The target was a GTP-binding protein from Chloroflexota, and the sequence used may be only one domain of it.

Target sequence: MNSAIAEKVTGFVMLVGNSAVGKTAIPKVLDLISRGEKPDQQFLSGIRKTNTLEYEYLTTQQLIGNTNYTVTMQFLVPPGQKKTEGDPNGRSFEEVMDIFRPTIHRLDVVLFTYDMTSRESFHDLVYWVDGVGDLLNDASHFILLGTHLDREDALDITRAEIDERLEYLAAKMKSMRPSWKGNFSRLEVSNLTGENLDSLLFYLAGSVISSRKMLP

The starting binder was a 93-residue minibinder of four helices, of which the first and the last faced the target.

Starting binder sequence: SPLRRLRRLAAQVLGRKVSKSGKSKFDRALERVERAIVRALRSTRSRRLRRALRRHLRRIRRARRRGGVTEAYKALAGIIFKTGEEVEEELER

Co-folded model of the target and the binder:
């Protein structure tokens, strides 16, 4: 079989959200998924929780329509701690963003991450939207990402509440940037069981492609 | 890969504050970044990527010589963001 030449796309993905919502694990488990592997308890227990900036990247193949894409996603995970919560040995979200703001030309996708068992992390999402607002462009895409889907006994946030919050945050984004043309999607995942991680990988890669086609 | 390790190291160094007593530790961290750039240069064939890596190396060395923490942070941010863009160019080759 003769291989088609893949169209190459590279984009920046940022994960924001409160500390301990599991956002640091997401790029690592997606890297496993992109290689056909699955996370397990041992892999997750080995992921060091940090209150610092994290960087990961992965490359995956996507067939969309008749076009094969090689999508490289560069993940930036700023700290989930706010200025007032500061770790004396680390930087707050605001401090990191102040350093990056002059260098960041573009964010293709932002994952607004909350813990489905934590109403505080869900309530705080407006803070994170505000925090990245001036770094966005018209083609930026967003995913409202709920974690800990496996915690059926502790889920505290309903589908209706998620839909309402998505509408509110999308309206807020449109207010901050009226020319915005991107998407705001939602997805809920479990890093522990792997549920919906393959869907997340697909949505992320598709969103990077879409963002880069809208504004090359 | 050496480029992945370089960017991870740059992010770790960028994410930490420098205390008054921690300047020598910060310089040692920058030295590790410098060595990571040299290692990436040894494994990289792309002329454009090598040119970018040499530019980052000069910026880190300058920041170390001058003791400029702000200049160092700007160089580290460049390694994360600009080297990422240069990965795209590598893939085109």
């Amino acid at each position: 079989m003769n291989s088609a030449i893949a169209e190459k796309v590279t984009g920046f993905v940022m994960l924001v959200g409160n500390s301990a919502v599991g956002k640091t694990a997401i790029p690592k488990v997606l890297d496993l998924i992109s290689r056909g592997e699955k996370p397990d308890q041992q892999f997750l227990s080995g992921i060091r929780k940090t209150n610092t900036l994290e960087y990961e990247y992965l490359t995956t193949q996507q067939l969309i329509g008749n076009t094969n894409y090689t999508v490289t996603m560069q993940f930036l995970v700023p700290p989930g701690q706010k200025k007032t919560e500061g770790d004396p040995n680390g930087r707050s979200f605001e401090e990191v963003m102040d350093i990056f703001r002059p260098t960041i030309h573009r964010l293709d996708v932002v994952l607004f991450t909350y813990d489905m068992t934590s109403r505080e992390s869900f309530h705080d999402l407006v803070y994170w939207v505000d925090g990245v607002g001036d770094l966005l462009n018209d083609a930026s895409h967003f995913i409202l990402l709920g974690t800990h889907l496996d915690r059926e006994d502790a889920l505290d946030i309903t589908r209706a509440e998620i839909d309402e919050r998505l509408e509110y945050l999308a309206a807020k984004m449109k207010s901050m940037r009226p020319s915005w043309k991107g998407n705001f999607s939602r997805l809920e995942v479990s890093n522990l069981t792997g549920e919906n991680l393959d869907s997340l990988l697909f949505y992320l890669a598709g969103s990077v492609i879409s963002s880069r086609k809208m504004l090359p | 890969s050496p480029l992945r390790r370089l960017r991870r190291l740059a992010a770790q160094v960028l994410g930490r504050k420098v205390s008054k007593s921690g300047k020598s530790k910060f310089d040692r961290a920058l030295e590790r970044v410098e060595r990571a750039i040299v290692r990436a240069l040894r494994s990289t064939r792309s002329r454009r990527l090598r040119r970018a890596l040499r530019r980052h190396l000069r910026r880190i060395r300058r920041a170390r010589r001058r003791g400029g923490v702000t200049e160092a942070y700007k160089a580290l941010a460049g390694i994360i963001f600009k080297t990422g863009e240069e990965v795209e160019e590598e893939l085109e080759r």

In helix 1, the binder's R4, R7 and R8 lay over the target's strand residues Y55, E56 and Y57, with R4 also paired to D31. A11 and L14 sat lower on the same helix, against L53, and L14 reached I99 and F100 as well. G15 and K17, at the end of the helix and in the loop after it, met the target's loop around G90 and R91. In helix 4, Y73 met R91 and I99, A77 and I80 lay against F100, F81 filled a pocket lined by F12, T103 and I104, and E88 rested on T10.

Structures and effects on binding alike were computed, the latter from a structure prediction model's view of the interface; nothing was measured. Each variant below carried one mutation and was compared with the template, meaning the best design up to that point.

## Variant 1: R to K at position 93

R93 was the binder's last residue, in a loose tail with no lasting contact to the target. After R to K at position 93, the binder was predicted to hold on to the target about as tightly as the template did, and the template was kept. K93 also found no partner. The swap preserved the positive charge at a site away from the interface, which probably explains the flat result.

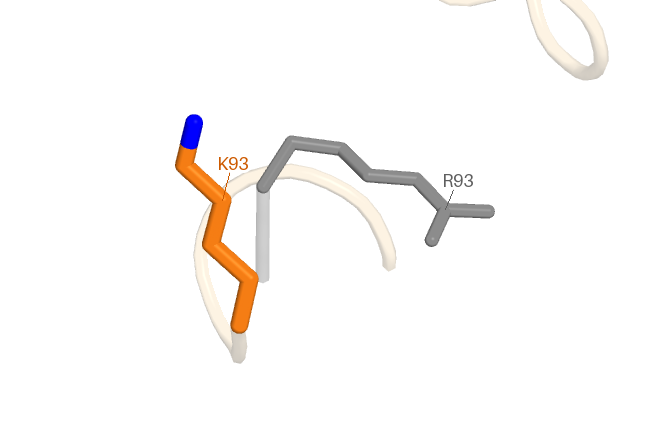
Close-up of R to K at position 93, old side chain gray and new one orange, with the old binder laid onto the new pose and no target residue (blue) near enough to be drawn. The close-ups each come from a single predicted structure, whose polar contacts are dashed; the text follows the consensus of the predictions, so the two can differ.

## Variant 2: R to K at position 16

R16 sat in the loop after helix 1 and made only glancing contact with the target's T52 and R91. After R to K at position 16, the binder was predicted to bind as before, so the template did not change. K16 gained a hydrogen bond from its backbone to R91, while Y73 lost its contact with I99. Both side chains are long and positively charged, so little difference would be expected.

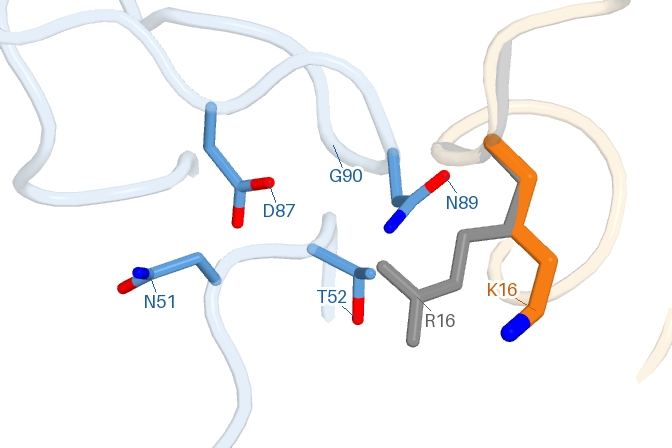
Close-up of R to K at position 16, with target residues N51, T52, D87, N89 and G90.

## Variant 3: T to V at position 44

T44 lay in a binder loop that did not touch the target. With T to V at position 44, binding was predicted to stay flat, and the template stood. V44 made no contact either. The side chain of R4, far along the chain, lost its hydrogen bond to the backbone of Y57, but nothing in the contacts ties this to the mutation. Trading a hydroxyl for a methyl group probably matters little where no target residue is near.

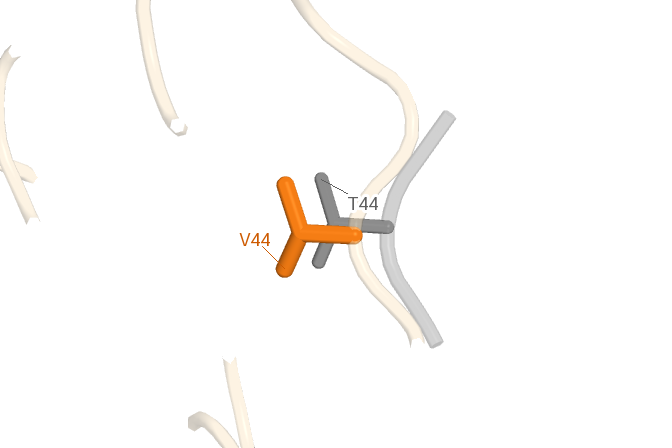
Close-up of T to V at position 44, with no target residue near enough to be drawn.

## Variant 4: R to E at position 4

R4, near the start of helix 1, formed a salt bridge with the target's D31, hydrogen-bonded through its side chain to the backbone of Y57, and lay against the Y57 ring. Judged against the template, the R4E variant's predicted hold on the target was neither firmer nor looser, and the template was retained. E4 kept only the contact with Y57. L14 came away from L53, while K17 gained a backbone bond to N89 and A77 reached T103. An acid cannot pair with D31, so the flat result suggests that this salt bridge contributed little, or that the gains elsewhere offset its loss.

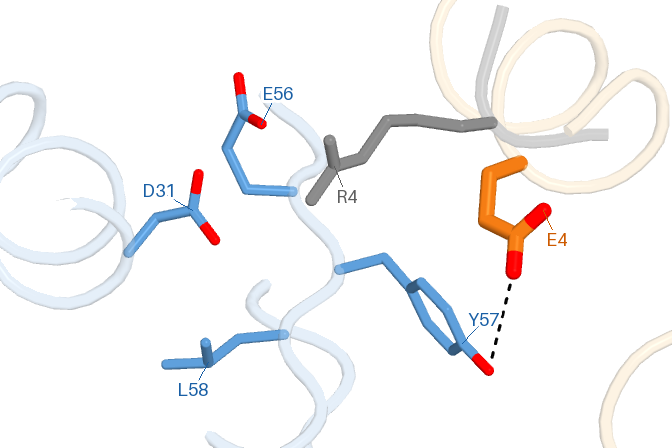
Close-up of R to E at position 4, with target residues D31, E56, Y57 and L58.

## Variant 5: Y to L at position 73

Y73, early in helix 4, hydrogen-bonded to the target's R91 and lay against R91 and I99. The Y73L variant looked, by prediction, like a better binder than the template, and it became the new template. L73 gave up the hydrogen bond but still covered both R91 and I99. Around it, K17 gained a backbone bond to N89, and A77 and K82 met T103, while I80 lost Y55 and F100. A likely reason is that a purely greasy side chain suits I99 better than one carrying a hydroxyl.

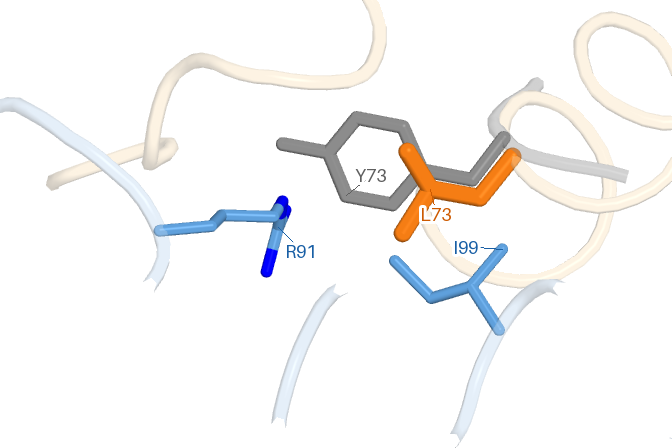
Close-up of Y to L at position 73, with target residues R91 and I99.

## Variant 6: T to D at position 70

T70 sat close to the beginning of helix 4 and had no lasting contact with the target. Following T to D at position 70, the binder was predicted to bind the target more strongly, and the mutation was carried forward. D70 touched nothing on the target, and no other contact changed, so the interface does not explain the gain. One possibility is that the negative charge steadied the helix, since acids are often favorable near a helix's first turn.

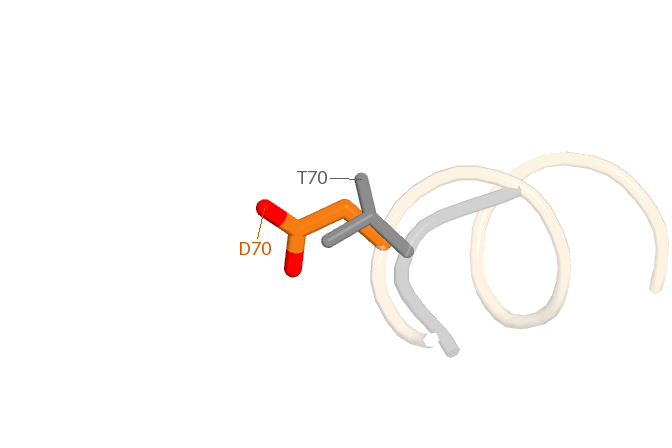
Close-up of T to D at position 70, with no target residue near enough to be drawn.

## Variant 7: E to S at position 92

E92, next to last in the binder, lay against the target's K8 at the far end of helix 4. After E to S at position 92, the binder was predicted to grip the target about as tightly as the template, which was therefore kept. S92 only brushed K8, and its neighbor L91 moved onto T72. Serine is shorter and uncharged, so the attraction to K8 should have weakened; the contact was probably a minor one at the edge of the interface.

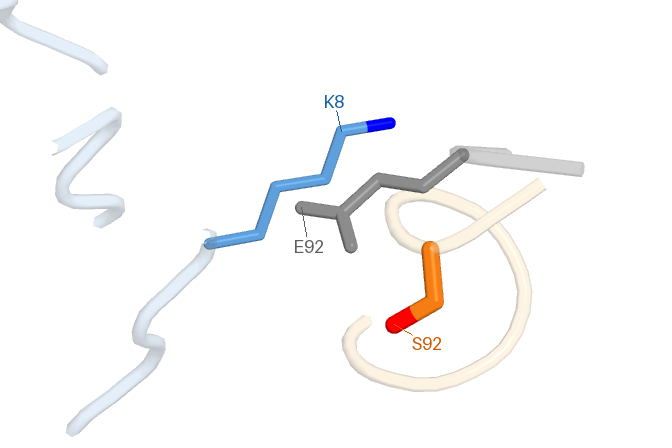
Close-up of E to S at position 92, with target residue K8.

## Variant 8: K to E at position 82

K82, in helix 4 just after F81, grazed the target's T103 and did little else. After K to E at position 82, the binder was predicted to bind more tightly, and this variant became the template. E82 still made only slight contact, now with T103 and H105. Reversing the charge may have suited the surroundings, as histidine can carry a positive charge, but contacts this thin leave the cause uncertain.

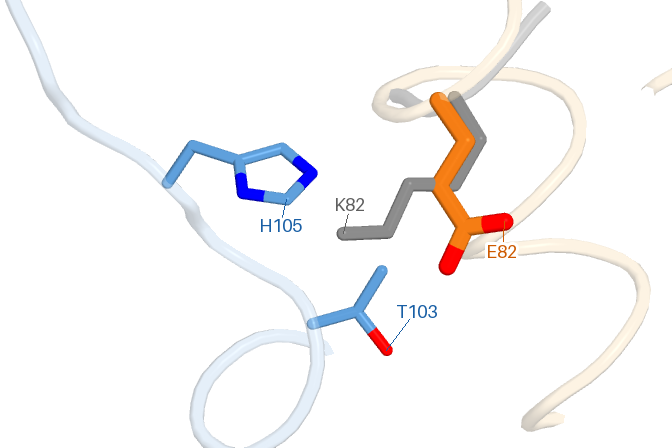
Close-up of K to E at position 82, with target residues T103 and H105.

## Variant 9: G to E at position 84

G84, in helix 4, lay close enough to the target for its backbone to hydrogen-bond to Q74. With G to E at position 84, binding was predicted to go down, and the template was left as it was. E84 covered T10 and formed a salt bridge with R212, near the target's C-terminal end. However, the neighboring E85 lost its own salt bridge with R212 and its contact with F12, and I80 left L76. The new charge pair seems to have replaced an existing one, at the cost of close packing.

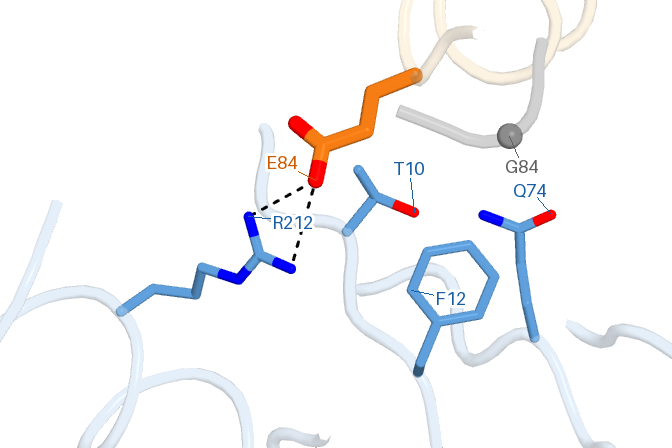
Close-up of G to E at position 84, with target residues T10, F12, Q74 and R212.

## Variant 10: K to P at position 17

K17, in the loop after helix 1, shared a backbone-to-backbone hydrogen bond with the target's N89 and lay across N89, G90 and R91. Judged against the template, the K17P variant's predicted hold on the target was much looser, and the mutation was dropped. P17 touched only N89, and the backbone bond was gone. A77 gained F100, while I80 lost L76. Proline is short, uncharged and rigid, so it probably could not follow the target's loop as lysine had.

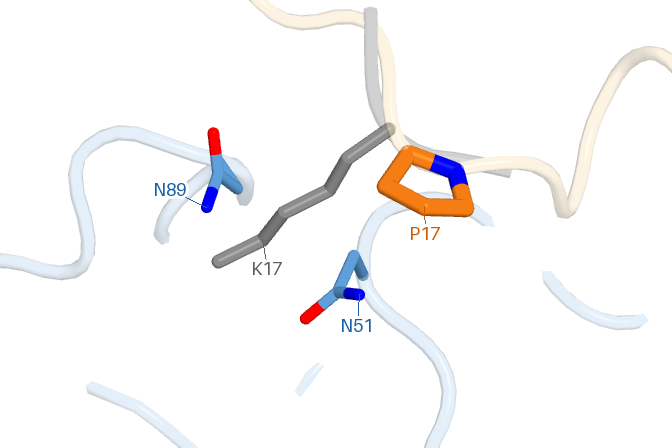
Close-up of K to P at position 17, with the old binder laid onto the new pose and target residues N51 and N89.

## Variant 11: K to L at position 17

The same lysine was tested again, with its backbone bond to N89 and its cover over N89, G90 and R91 intact in the template. The K17L variant looked, by prediction, like a much worse binder than the template, which was kept. L17 merely skimmed R91. L14 lost its backbone bond to R91 and its contact with I99, and A11 shifted from L53 to Y55, while V18 met R91 and A77 met F100. Leucine has no charge and cannot pair with polar groups as lysine can, which probably suits this polar loop poorly.

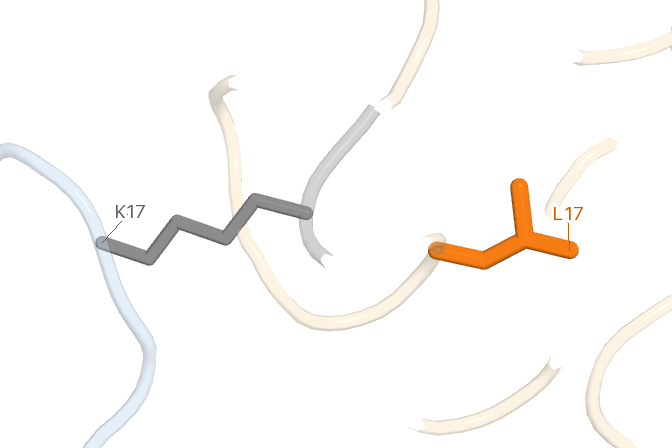
Close-up of K to L at position 17, with the old binder laid onto the new pose and no target residue near enough to be drawn.

## Variant 12: E to V at position 88

E88, toward the end of helix 4, had no lasting contact in the current template, although it had rested on T10 in the starting design. Following E to V at position 88, the binder was predicted to bind the target more weakly, and the template was unchanged. V88 in fact touched more, meeting T10, T72 and Q74, and K17 gained a salt bridge with E95, but I80 lost L76. All three of valine's new neighbors are polar, so a greasy side chain probably gained little from them.

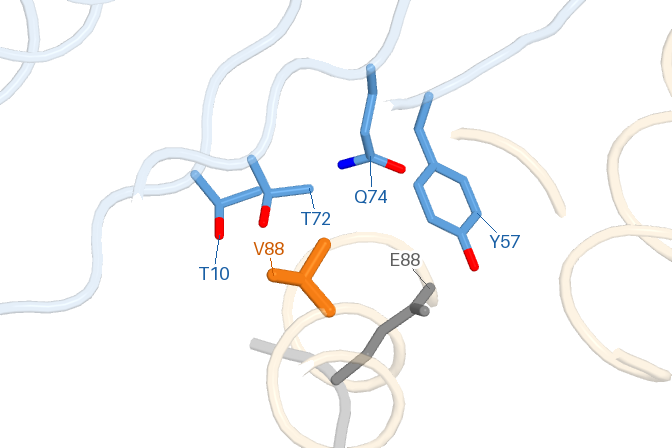
Close-up of E to V at position 88, with target residues T10, Y57, T72 and Q74.

## Variant 13: A to S at position 11

A11, midway along helix 1, lay directly against the target's L53. After A to S at position 11, the binder was predicted to hold on to the target much more loosely than the template did, and the template stayed. S11 hydrogen-bonded through its side chain to the backbone of L53, but L14 lost its contact with that same leucine. K17 paired with E95 and A77 met F100, without rescuing the prediction. A polar hydroxyl probably fits badly in a greasy contact.

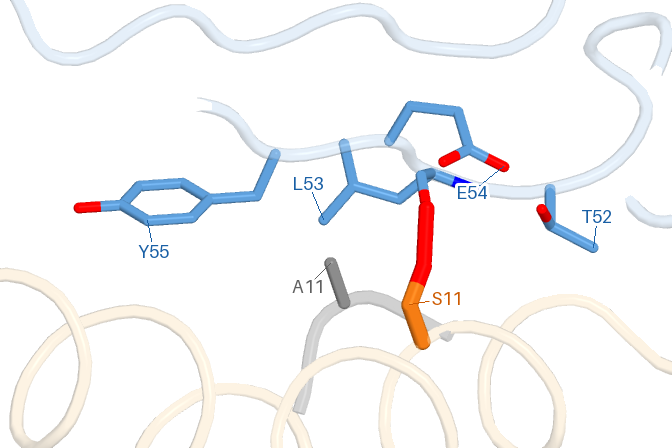
Close-up of A to S at position 11, with target residues T52, L53, E54 and Y55.

## Variant 14: L to I at position 73

L73, introduced earlier, lay against the target's R91 and I99. After L to I at position 73, the binder was predicted to bind more loosely, and leucine was retained. I73 kept I99 but lost R91. K17 gained a salt bridge with E95, and I80 lost L76. The two side chains are equally greasy and equal in size, so the difference probably lies in shape: isoleucine branches closer to the backbone.

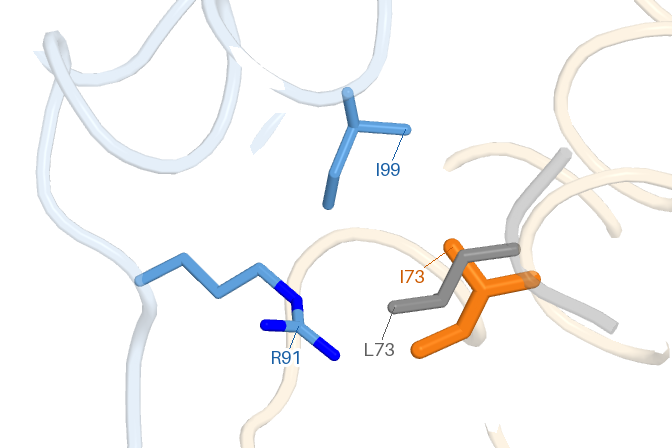
Close-up of L to I at position 73, with target residues R91 and I99.

## Variant 15: G to N at position 15

G15, at the end of helix 1, joined the target's R91 through a backbone-to-backbone hydrogen bond. With G to N at position 15, binding was predicted to go down sharply, and the template was kept. N15 lost that bond, and its side chain bonded instead to the backbone of Y55. R16 lost its backbone bond to R91, and K17 no longer covered N89 or G90. Glycine has no side chain, so the added bulk probably forced the binder away from this loop.

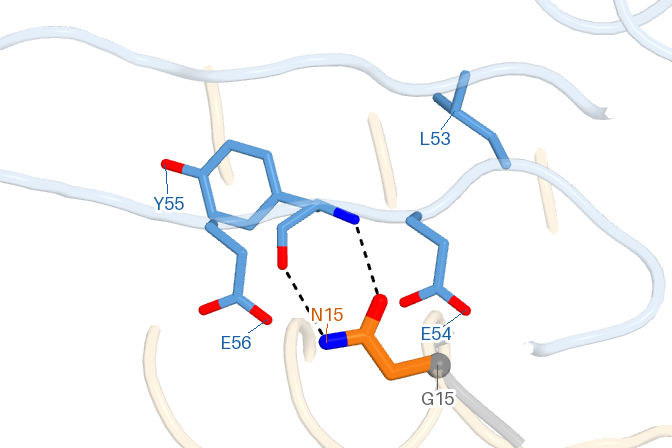
Close-up of G to N at position 15, with the old binder laid onto the new pose and target residues L53, E54, Y55 and E56.

## Variant 16: A to L at position 11

A11 was tested a second time, still in contact with L53 in the template. Judged against the template, the A11L variant's predicted hold on the target was far looser, and alanine was kept. L11 touched both L53 and Y55, yet R8 lost its salt bridge with E56, and K17 lost its backbone bond to N89 and its contact there, though it paired with E95. A77 also met F100. Leucine was probably too large for the space, pushing neighboring contacts apart.

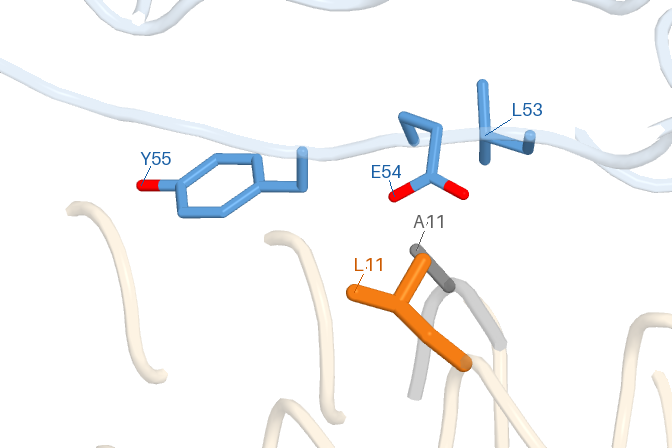
Close-up of A to L at position 11, with target residues L53, E54 and Y55.

## Variant 17: R to L at position 7

R7, in the first half of helix 1, lay against the target's Y55 with its charge unpaired. The R7L variant looked, by prediction, like a better binder than the template and replaced it. L7 covered both Y55 and Y57. R4 regained its side-chain bond to the backbone of Y57, V87 met Y57, and K17 paired with E95, while E85 lost F12 and R212. A greasy side chain probably suits two aromatic rings better than an unpaired charge.

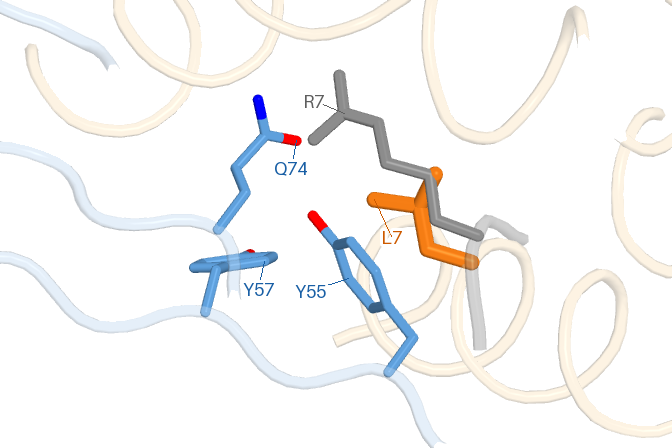
Close-up of R to L at position 7, with target residues Y55, Y57 and Q74.

## Final design

The R7L variant was the overall best. It combined R7L, T70D, Y73L and K82E, and was predicted to bind far better than the starting design.

Final binder sequence: SPLRRLLRLAAQVLGRKVSKSGKSKFDRALERVERAIVRALRSTRSRRLRRALRRHLRRIRRARRRGGVDEALKALAGIIFETGEEVEEELER

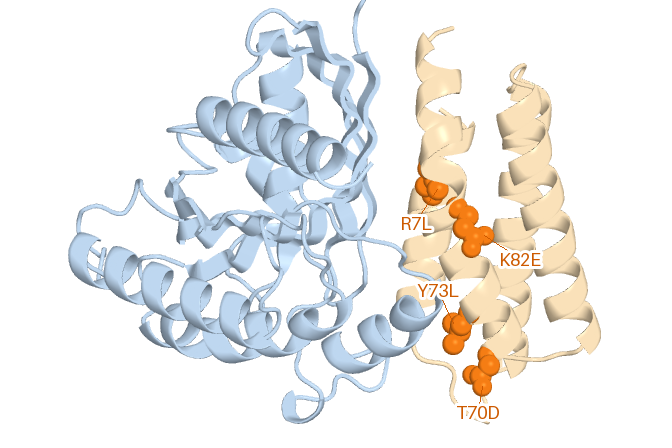
The whole final complex, target pale blue and binder pale orange, with the side chains that differ from the start shown as orange spheres.

## What this target wants from a binder

The predictions favored a binder that laid helix 1 along L53, Y55 and Y57, followed the N89 to R91 loop closely, and set helix 4 against I99, T103 and the nearby strands. Position 7 favored a greasy side chain over the two tyrosines. Position 11 favored alanine: serine, which is polar, and leucine, which is large, were both predicted to be much worse. Position 15 favored glycine, at least over asparagine, and position 17 favored lysine over both proline and leucine, keeping a backbone bond to N89 and a charge within reach of E95.

In helix 4, position 73 favored leucine over both tyrosine and isoleucine. Acids were favored at positions 70 and 82, though the contacts explained neither gain well. Glycine at position 84 and glutamate at position 88 were each preferred to the single alternative tried. Positions 4, 16, 44, 92 and 93 tolerated the one change made at each. L14, I80 and F81 made broad greasy contacts but were never varied, so their importance is only presumed.

The predictions advised against bulk or new polar groups where helix 1 meets L53 and R91, and against a greasy side chain facing T10, T72 and Q74. They also showed that a new contact is not a gain in itself: several variants added a hydrogen bond, a salt bridge or more packing and were still predicted to bind less well, often as contacts nearby were lost.